A phenylalanine on a loop near the N-terminus is the landmark of this site on the peptidyl-tRNA hydrolase of a Candidatus Bathyarchaeota archaeon. The design set against it is a helical minibinder of 88 residues. Structures and outcomes alike are computed rather than measured, with each sequence change judged from a prediction of the complex.

Target sequence: MNKEKRKGQKDTPQPFGYKQAIILRIDLNMSCGKAAVQACHGAVSASEETKKRHPQWFRNWMQEGQRKIVLKANSKEELQELEKKAKKLDIPTYLVSDMGLTELPPGTITALGIGPAPSNLIDKVTGTLSLY

Starting binder: GKSPFQKMADRYKKHIDKLPKSGKQEREFKALKKALKSPKATIEQLNDLAVLMKLIALDNISEKDIKTAKEFQKEVDKLYEEQEKANQ

The predicted pose of the binder on its target:
Amino acid sequence: MNKEKRKGQKDTPQPFGYKQAIILRIDLNMSCGKAAVQACHGAVSASEETKKRHPQWFRNWMQEGQRKIVLKANSKEELQELEKKAKKLDIPTYLVSDMGLTELPPGTITALGIGPAPSNLIDKVTGTLSLY
Amino acid sequence: GKSPFQKMADRYKKHIDKLPKSGKQEREFKALKKALKSPKATIEQLNDLAVLMKLIALDNISEKDIKTAKEFQKEVDKLYEEQEKANQ
Repeated sequence: MNKEKRKGQKDTPQPFGYKQAIILRIDLNMSCGKAAVQACHGAVSASEETKKRHPQWFRNWMQEGQRKIVLKANSKEELQELEKKAKKLDIPTYLVSDMGLTELPPGTITALGIGPAPSNLIDKVTGTLSLY
Repeated sequence: GKSPFQKMADRYKKHIDKLPKSGKQEREFKALKKALKSPKATIEQLNDLAVLMKLIALDNISEKDIKTAKEFQKEVDKLYEEQEKANQ
């Protein structure tokens, strides 16, 4: 009885997929463990902003398994430009500051969390950035 | 009277209908219009329409239509919240 599944699905639009982008500064030469922690800060805090501002986006992302991409940036200024692009699209963001860890000055901006948001909107912000 | 869901769907379908669209966007819009006529239409499909409108407005580089798409998304998010409370 499996050949009749989804009979009406060809006329039903597919929902947009959702993802979160985490942008890490590679110019800081963070260790793997440090970079992972900064990415976690970005993911948690940006997702909290999305839950408040776009609860349907947050719910869809959670149901799809919290897909994430992690990308590279080469400077603080690049993170700030990405933040501006995301804000213009009404995508919640979070800039991550290091709280005085070793080898970095206190308050160093280390990462940016973007979304979660519809994947096509994330792509308009992140463009051609390389995967971490 | 029409429900808040149906009033919102009707208003924004009319708005999007007038916007320049790519061939792909036209097909996506046509499919969403058909789905939203069904009594089984869902808030997820209405959210998809809001996302499509924002993408169309961005491609057209239209700040006015981007603002309207932002308003649409806000209304969808509010309706979702209200539906969640009613289902408690």

That phenylalanine is the target's Phe16, and the binder's helix 3 surrounds it with Asp48, Val51, Leu52 and Leu55. The same helix reaches target Tyr18, Leu89, Leu121 and Lys124. Binder helix 4 runs along target His54 to Arg59 and also meets Asp90, while helix 2 touches target Pro13. Each round makes one substitution in the running best, which at first is the starting design.

## Round 1: p.Asp77Gly

Binder Asp77, in helix 4, hydrogen-bonds to target His54 and rests against both that residue and Pro55. Glycine here is predicted to diminish binding sharply, and no reliable bound arrangement emerges. Removing the side chain forfeits the hydrogen bond, and glycine's flexibility may also loosen the helix.

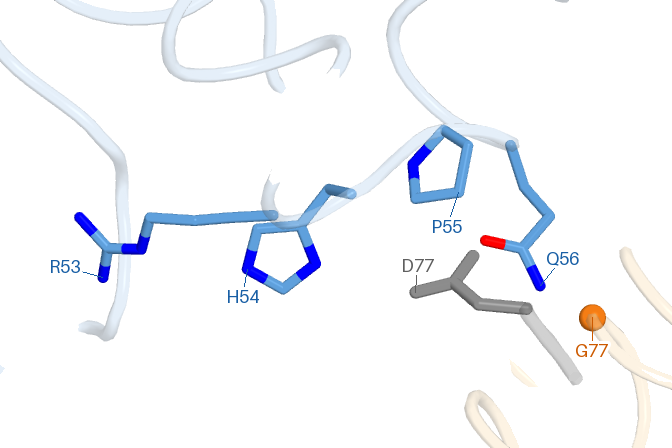
The p.Asp77Gly substitution near target His54 and Pro55, with the old side chain gray, the new one orange and target residues blue. Here and below, any dashes link polar atoms that lie close in one sampled model; the text follows the consensus of the predictions, so the two can differ.

## Round 2: p.Ala35Ser

Ala35, in the binder's helix 2, has no consistent contact with the target. Serine leaves predicted binding essentially unchanged and is not kept. It only grazes target Thr12, so the added hydroxyl appears to find no useful partner.

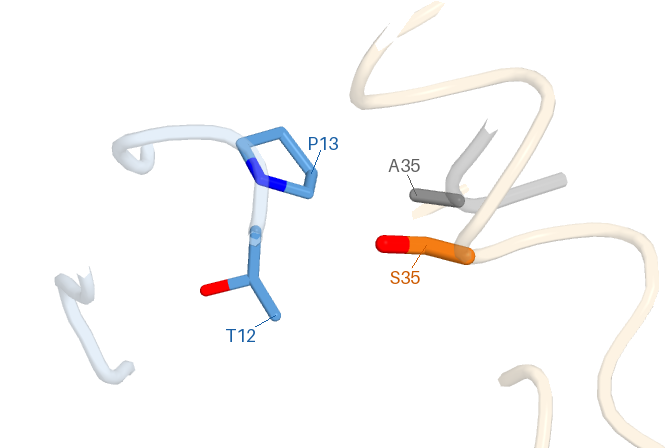
The p.Ala35Ser substitution beside target Thr12 and Pro13.

## Round 3: p.Tyr80Arg

The ring of binder Tyr80, in helix 4, lies against target Pro55, Gln56 and Arg59. The arginine variant is a far poorer predicted binder and cannot be placed on the target with confidence. Aromatic rings stack well on proline, and a flexible, charged chain probably cannot supply the same flat surface.

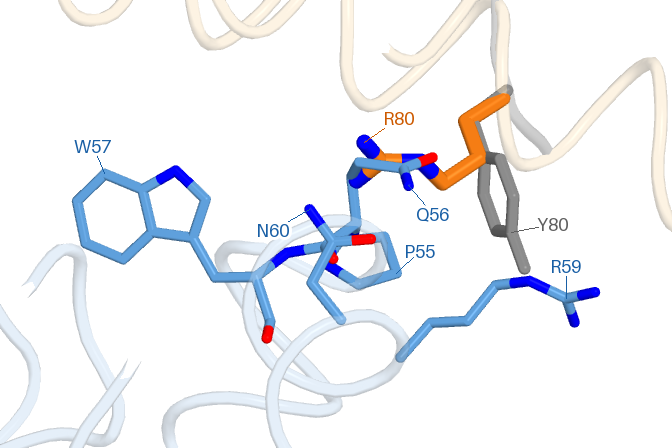
The p.Tyr80Arg variant laid onto the earlier design's pose, near target Pro55, Gln56 and Arg59.

## Round 4: p.Asn47Tyr

From helix 3, binder Asn47 forms a hydrogen bond with target Tyr18 and leans on Gln56. The calculation strongly disfavors tyrosine, leaving the binder's position uncertain. A large ring likely crowds a space that suits a compact amide.

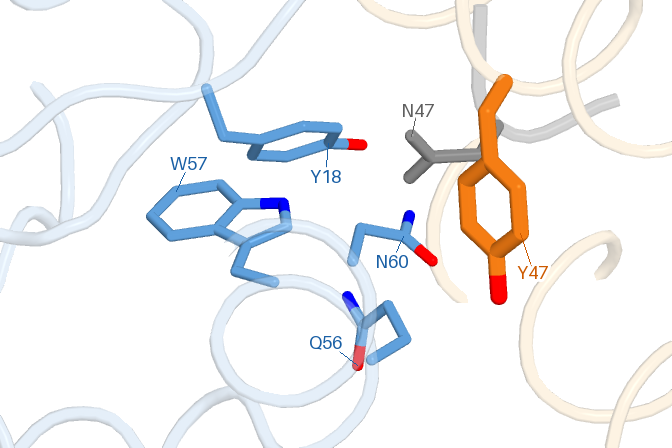
The p.Asn47Tyr substitution among target Tyr18, Gln56, Trp57 and Asn60.

## Round 5: p.Asp77Tyr

Binder Asp77, the hydrogen-bond partner of target His54, now becomes tyrosine. Predicted binding falls steeply, again without a dependable model of the complex. Since both glycine and a bulky ring fare badly, the position seems to need a short polar group that meets the histidine at the proper distance.

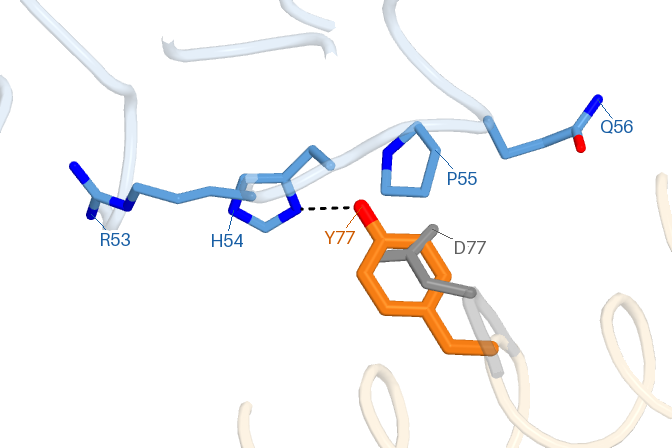
The p.Asp77Tyr substitution next to target His54 and Pro55.

## Round 6: p.Asp48Thr

Binder Asp48, in helix 3, sits against target Pro15 and Phe16. Threonine is heavily disfavored by the calculation, which settles on no convincing complex. It removes a charge and branches at the beta carbon, a shape that helices accommodate poorly, and either change could disturb the fit against this loop.

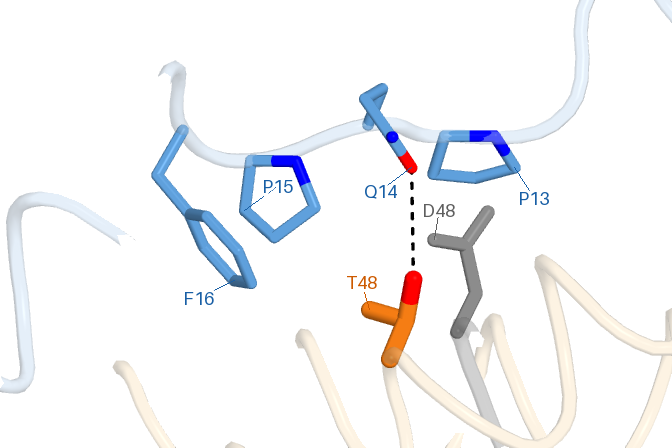
The p.Asp48Thr substitution facing target Pro15 and Phe16.

## Round 7: p.Lys70Glu

Lys70, in the binder's helix 4, lies alongside target Asp90. Reversing its charge gives a much poorer predicted binder with no well-defined placement. Repulsion between the new glutamate and Asp90 is the likely cause.

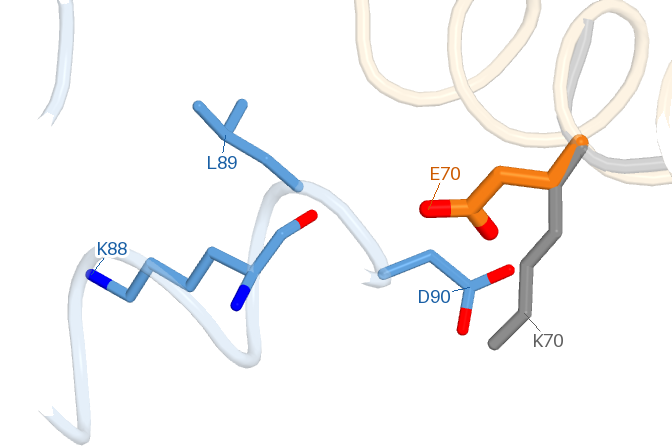
The p.Lys70Glu variant laid onto the earlier design's pose, near target Lys88, Leu89 and Asp90.

## Round 8: p.Gln73Asp

Binder Gln73, in helix 4, touches target Trp57 and hydrogen-bonds to it. Aspartate is predicted to diminish binding, and the modelled complex becomes unreliable. A charge held close to the backbone may be costly to shield from water beside the tryptophan ring.

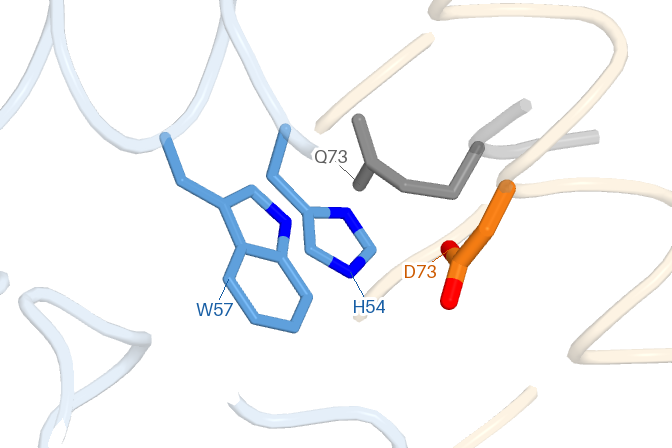
The p.Gln73Asp substitution near target His54 and Trp57.

## Round 9: p.Gln73Ser

Serine takes the place of the same binder glutamine, the partner of target Trp57. The calculation rates the two about equally, so Gln73 stays. Serine loses the tryptophan contact and merely brushes target His54. That hydrogen bond therefore looks dispensable, which suggests that aspartate's penalty comes from its charge more than its shortness.

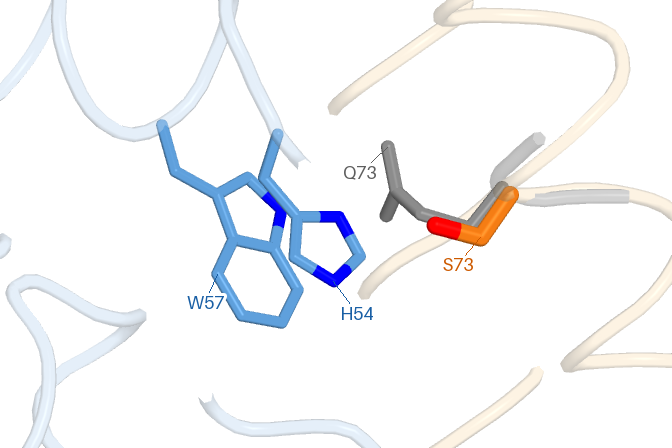
The p.Gln73Ser substitution near target His54 and Trp57.

## Round 10: p.Asp48Leu

Leucine replaces binder Asp48 where it meets target Pro15 and Phe16. The result is a poorer predicted binder, although the drop is smaller than with threonine.

Leu48 keeps both contacts, but others shift. Binder Glu44 gains a hydrogen bond to target Asn60, and binder Lys70 gains one to the backbone of target Lys88. Meanwhile binder Gln73 loses its bond to target Trp57, and binder Tyr80 parts from target Arg59. These mixed changes do not clearly explain the outcome.

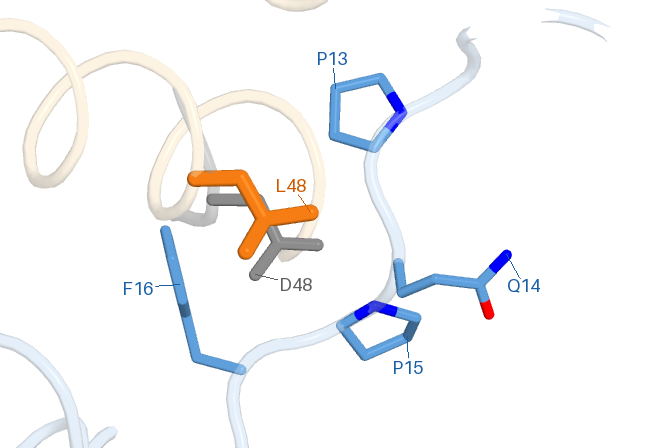
The p.Asp48Leu substitution facing target Pro15 and Phe16.

## Round 11: p.Glu28Lys

Binder Glu28, in helix 2, makes no lasting contact with the target. Lysine is predicted to boost binding greatly, and this variant becomes the running best.

Lys28 hydrogen-bonds to the backbone of target Gln14 and lies against Phe16. Its amino group can donate to a backbone carbonyl, which glutamate cannot, and its hydrocarbon stem can cover part of the ring. Together these probably give helix 2 a firmer hold on the loop.

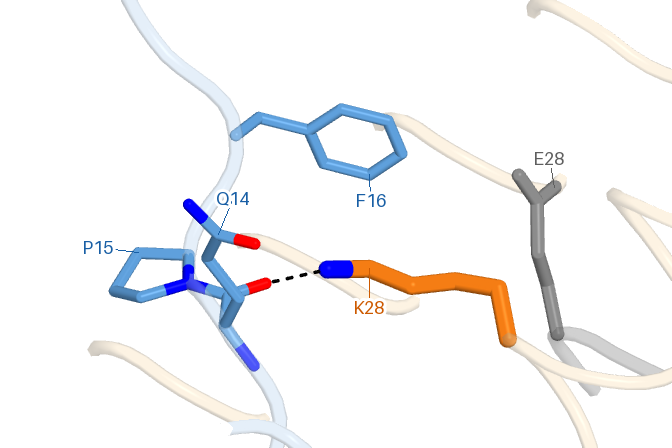
The p.Glu28Lys substitution beside target Gln14, Pro15 and Phe16.

## Round 12: p.Val51Pro

In the running best, which now carries Lys28, Val51 of helix 3 nestles against target Phe16 and Pro118. Proline causes a large fall in predicted binding, and no trustworthy complex is obtained. Lacking a backbone amide hydrogen, it probably distorts the helix in the middle of the nonpolar contact.

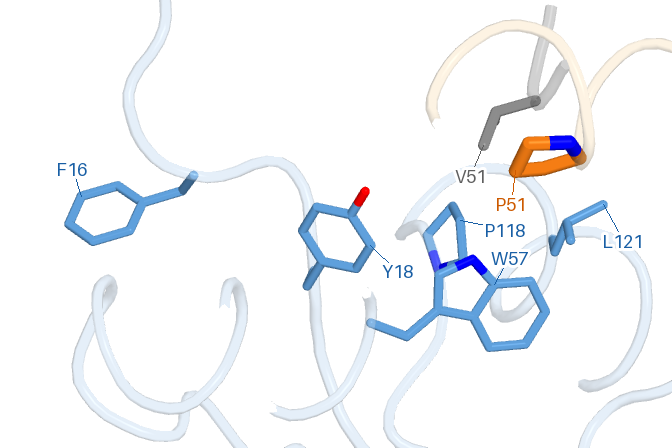
The p.Val51Pro substitution among target Phe16, Tyr18, Pro118 and Leu121.

## Round 13: p.Tyr80Glu

Binder Tyr80 now rests on target Pro55 and Gln56 and hydrogen-bonds to Arg59. The calculation strongly disfavors glutamate in its place. Glu80 retains only the Pro55 contact and forms no salt bridge with Arg59. With both charges faring badly here, loss of the aromatic ring is the simplest shared explanation.

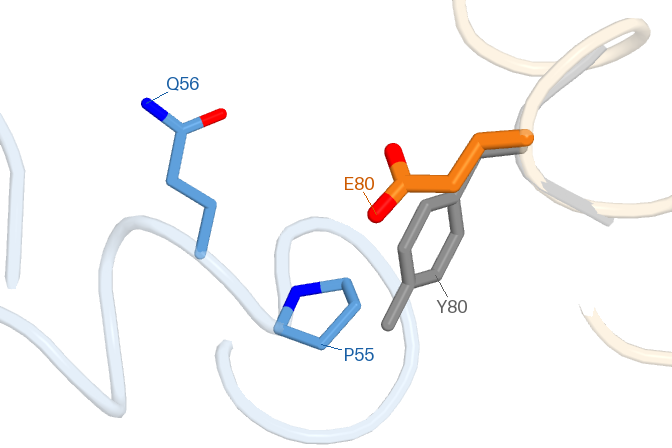
The p.Tyr80Glu substitution near target Pro55 and Gln56, with the old binder laid onto the new pose.

## Round 14: p.Glu44Leu

Binder Glu44, in helix 3, uses its backbone to hydrogen-bond to target Gln56. Leucine makes no appreciable difference to predicted binding and is not carried forward. Leu44 touches target Pro15 instead, and binder Asp77 settles against target His54. The gains and the loss may simply cancel.

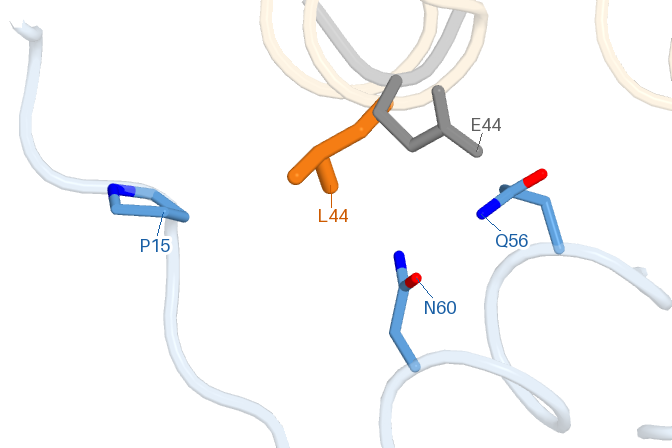
The p.Glu44Leu substitution near target Pro15, Gln56 and Asn60.

## Round 15: p.Asp48Val

In the running best, binder Asp48 contacts target Phe16. Valine is predicted to diminish binding severely, and the docking of the two chains becomes uncertain. Both beta-branched replacements thus carry large penalties, pointing to shape or helix stability. Leucine's smaller penalty hints that aspartate's charge or compactness matters too.

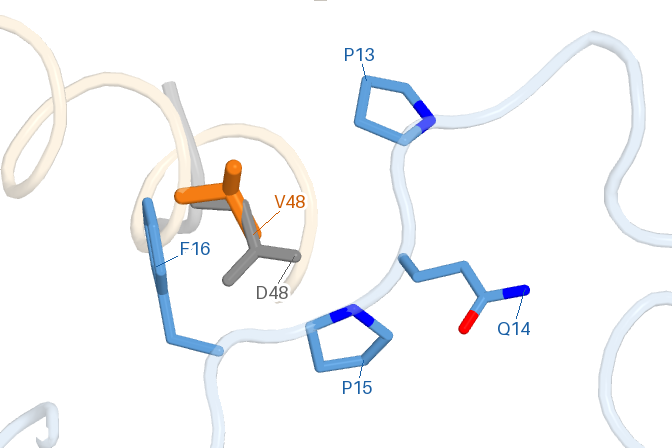
The p.Asp48Val substitution facing target Pro15 and Phe16.

## Round 16: p.Glu81Arg

Binder Glu81, in helix 4, touches target Pro55. The arginine variant is a better predicted binder and takes over as the running best.

Arg81 keeps the proline contact and hydrogen-bonds to the backbone of target Lys52 and Arg53. These residues end a helix, where free carbonyls welcome a positively charged donor, and this capping probably accounts for the gain. Elsewhere, binder Glu44 forms a salt bridge with target Arg6 and binder Asp77 presses against target His54, which may also help.

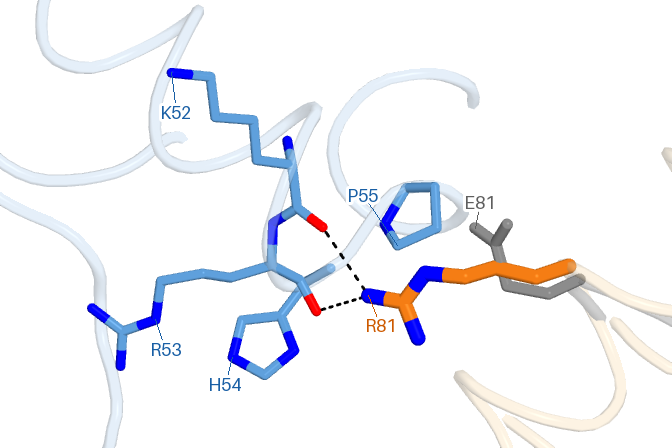
The p.Glu81Arg substitution beside target Lys52, Arg53, His54 and Pro55.

## Round 17: p.Ile43Thr

Binder Ile43, in helix 3, only skims target Gln56. Threonine is disfavored by the calculation relative to the running best, which carries Lys28 and Arg81.

Thr43 does hydrogen-bond to Gln56. Binder Glu44 and Asn47 also gain bonds to target Asn60 and Trp57, respectively, and binder Leu58 meets target Lys124. However, Glu44 gives up its salt bridge with target Arg6, and binder Gln73 its bond to Trp57. The cause is unclear from these contacts, but extra hydrogen bonds evidently do not guarantee better predicted binding.

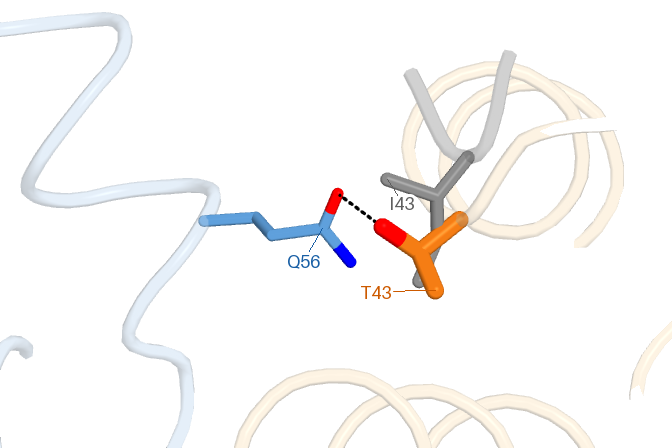
The p.Ile43Thr substitution next to target Gln56.

## What the target asks of a binder

The best design overall is p.Glu28Lys+p.Glu81Arg, a far better predicted binder than the starting design, with a confidently modelled interface.

Final binder: GKSPFQKMADRYKKHIDKLPKSGKQERKFKALKKALKSPKATIEQLNDLAVLMKLIALDNISEKDIKTAKEFQKEVDKLYREQEKANQ

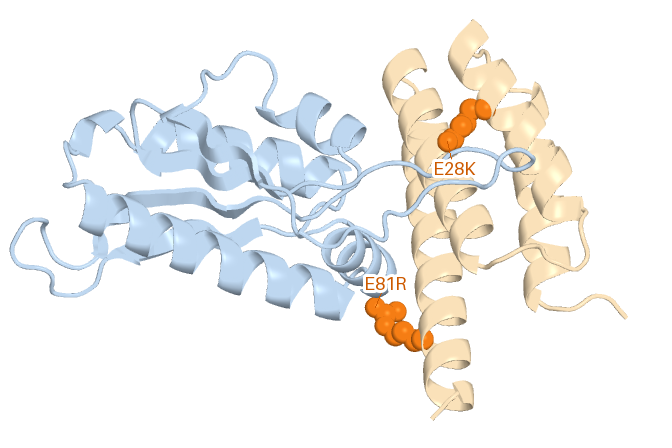
The final complex, with the target pale blue, the binder pale orange and the side chains that differ from the start as orange spheres.

The predictions favor an intact helix 3 against target Phe16 and its neighbors, presenting nonpolar Val51, Leu52 and Leu55. Of these only Val51 is tested, and only with proline. Also untested are binder Lys54, Leu58 and Asp59, which extend the interface to target Leu89, Leu121 and Lys124.

Around this core, the calculation prefers compact polar residues at binder positions 47, 48 and 77: asparagine for target Tyr18, and aspartates beside Phe16 and His54. It also favors an aromatic ring at binder position 80 over target Pro55, lysine at 70 near target Asp90, and isoleucine over threonine at 43. Both predicted gains come from long, positively charged side chains at the rim, Lys28 and Arg81, that reach the target's backbone. Binder positions 35, 44 and 73 tolerate some change without benefit.

The predictions argue against proline at binder position 51, beta-branched residues or leucine at 48, a bulky ring at 47 or 77, glycine at 77, negative charge at 70 or 73, and a charged replacement for the ring at 80.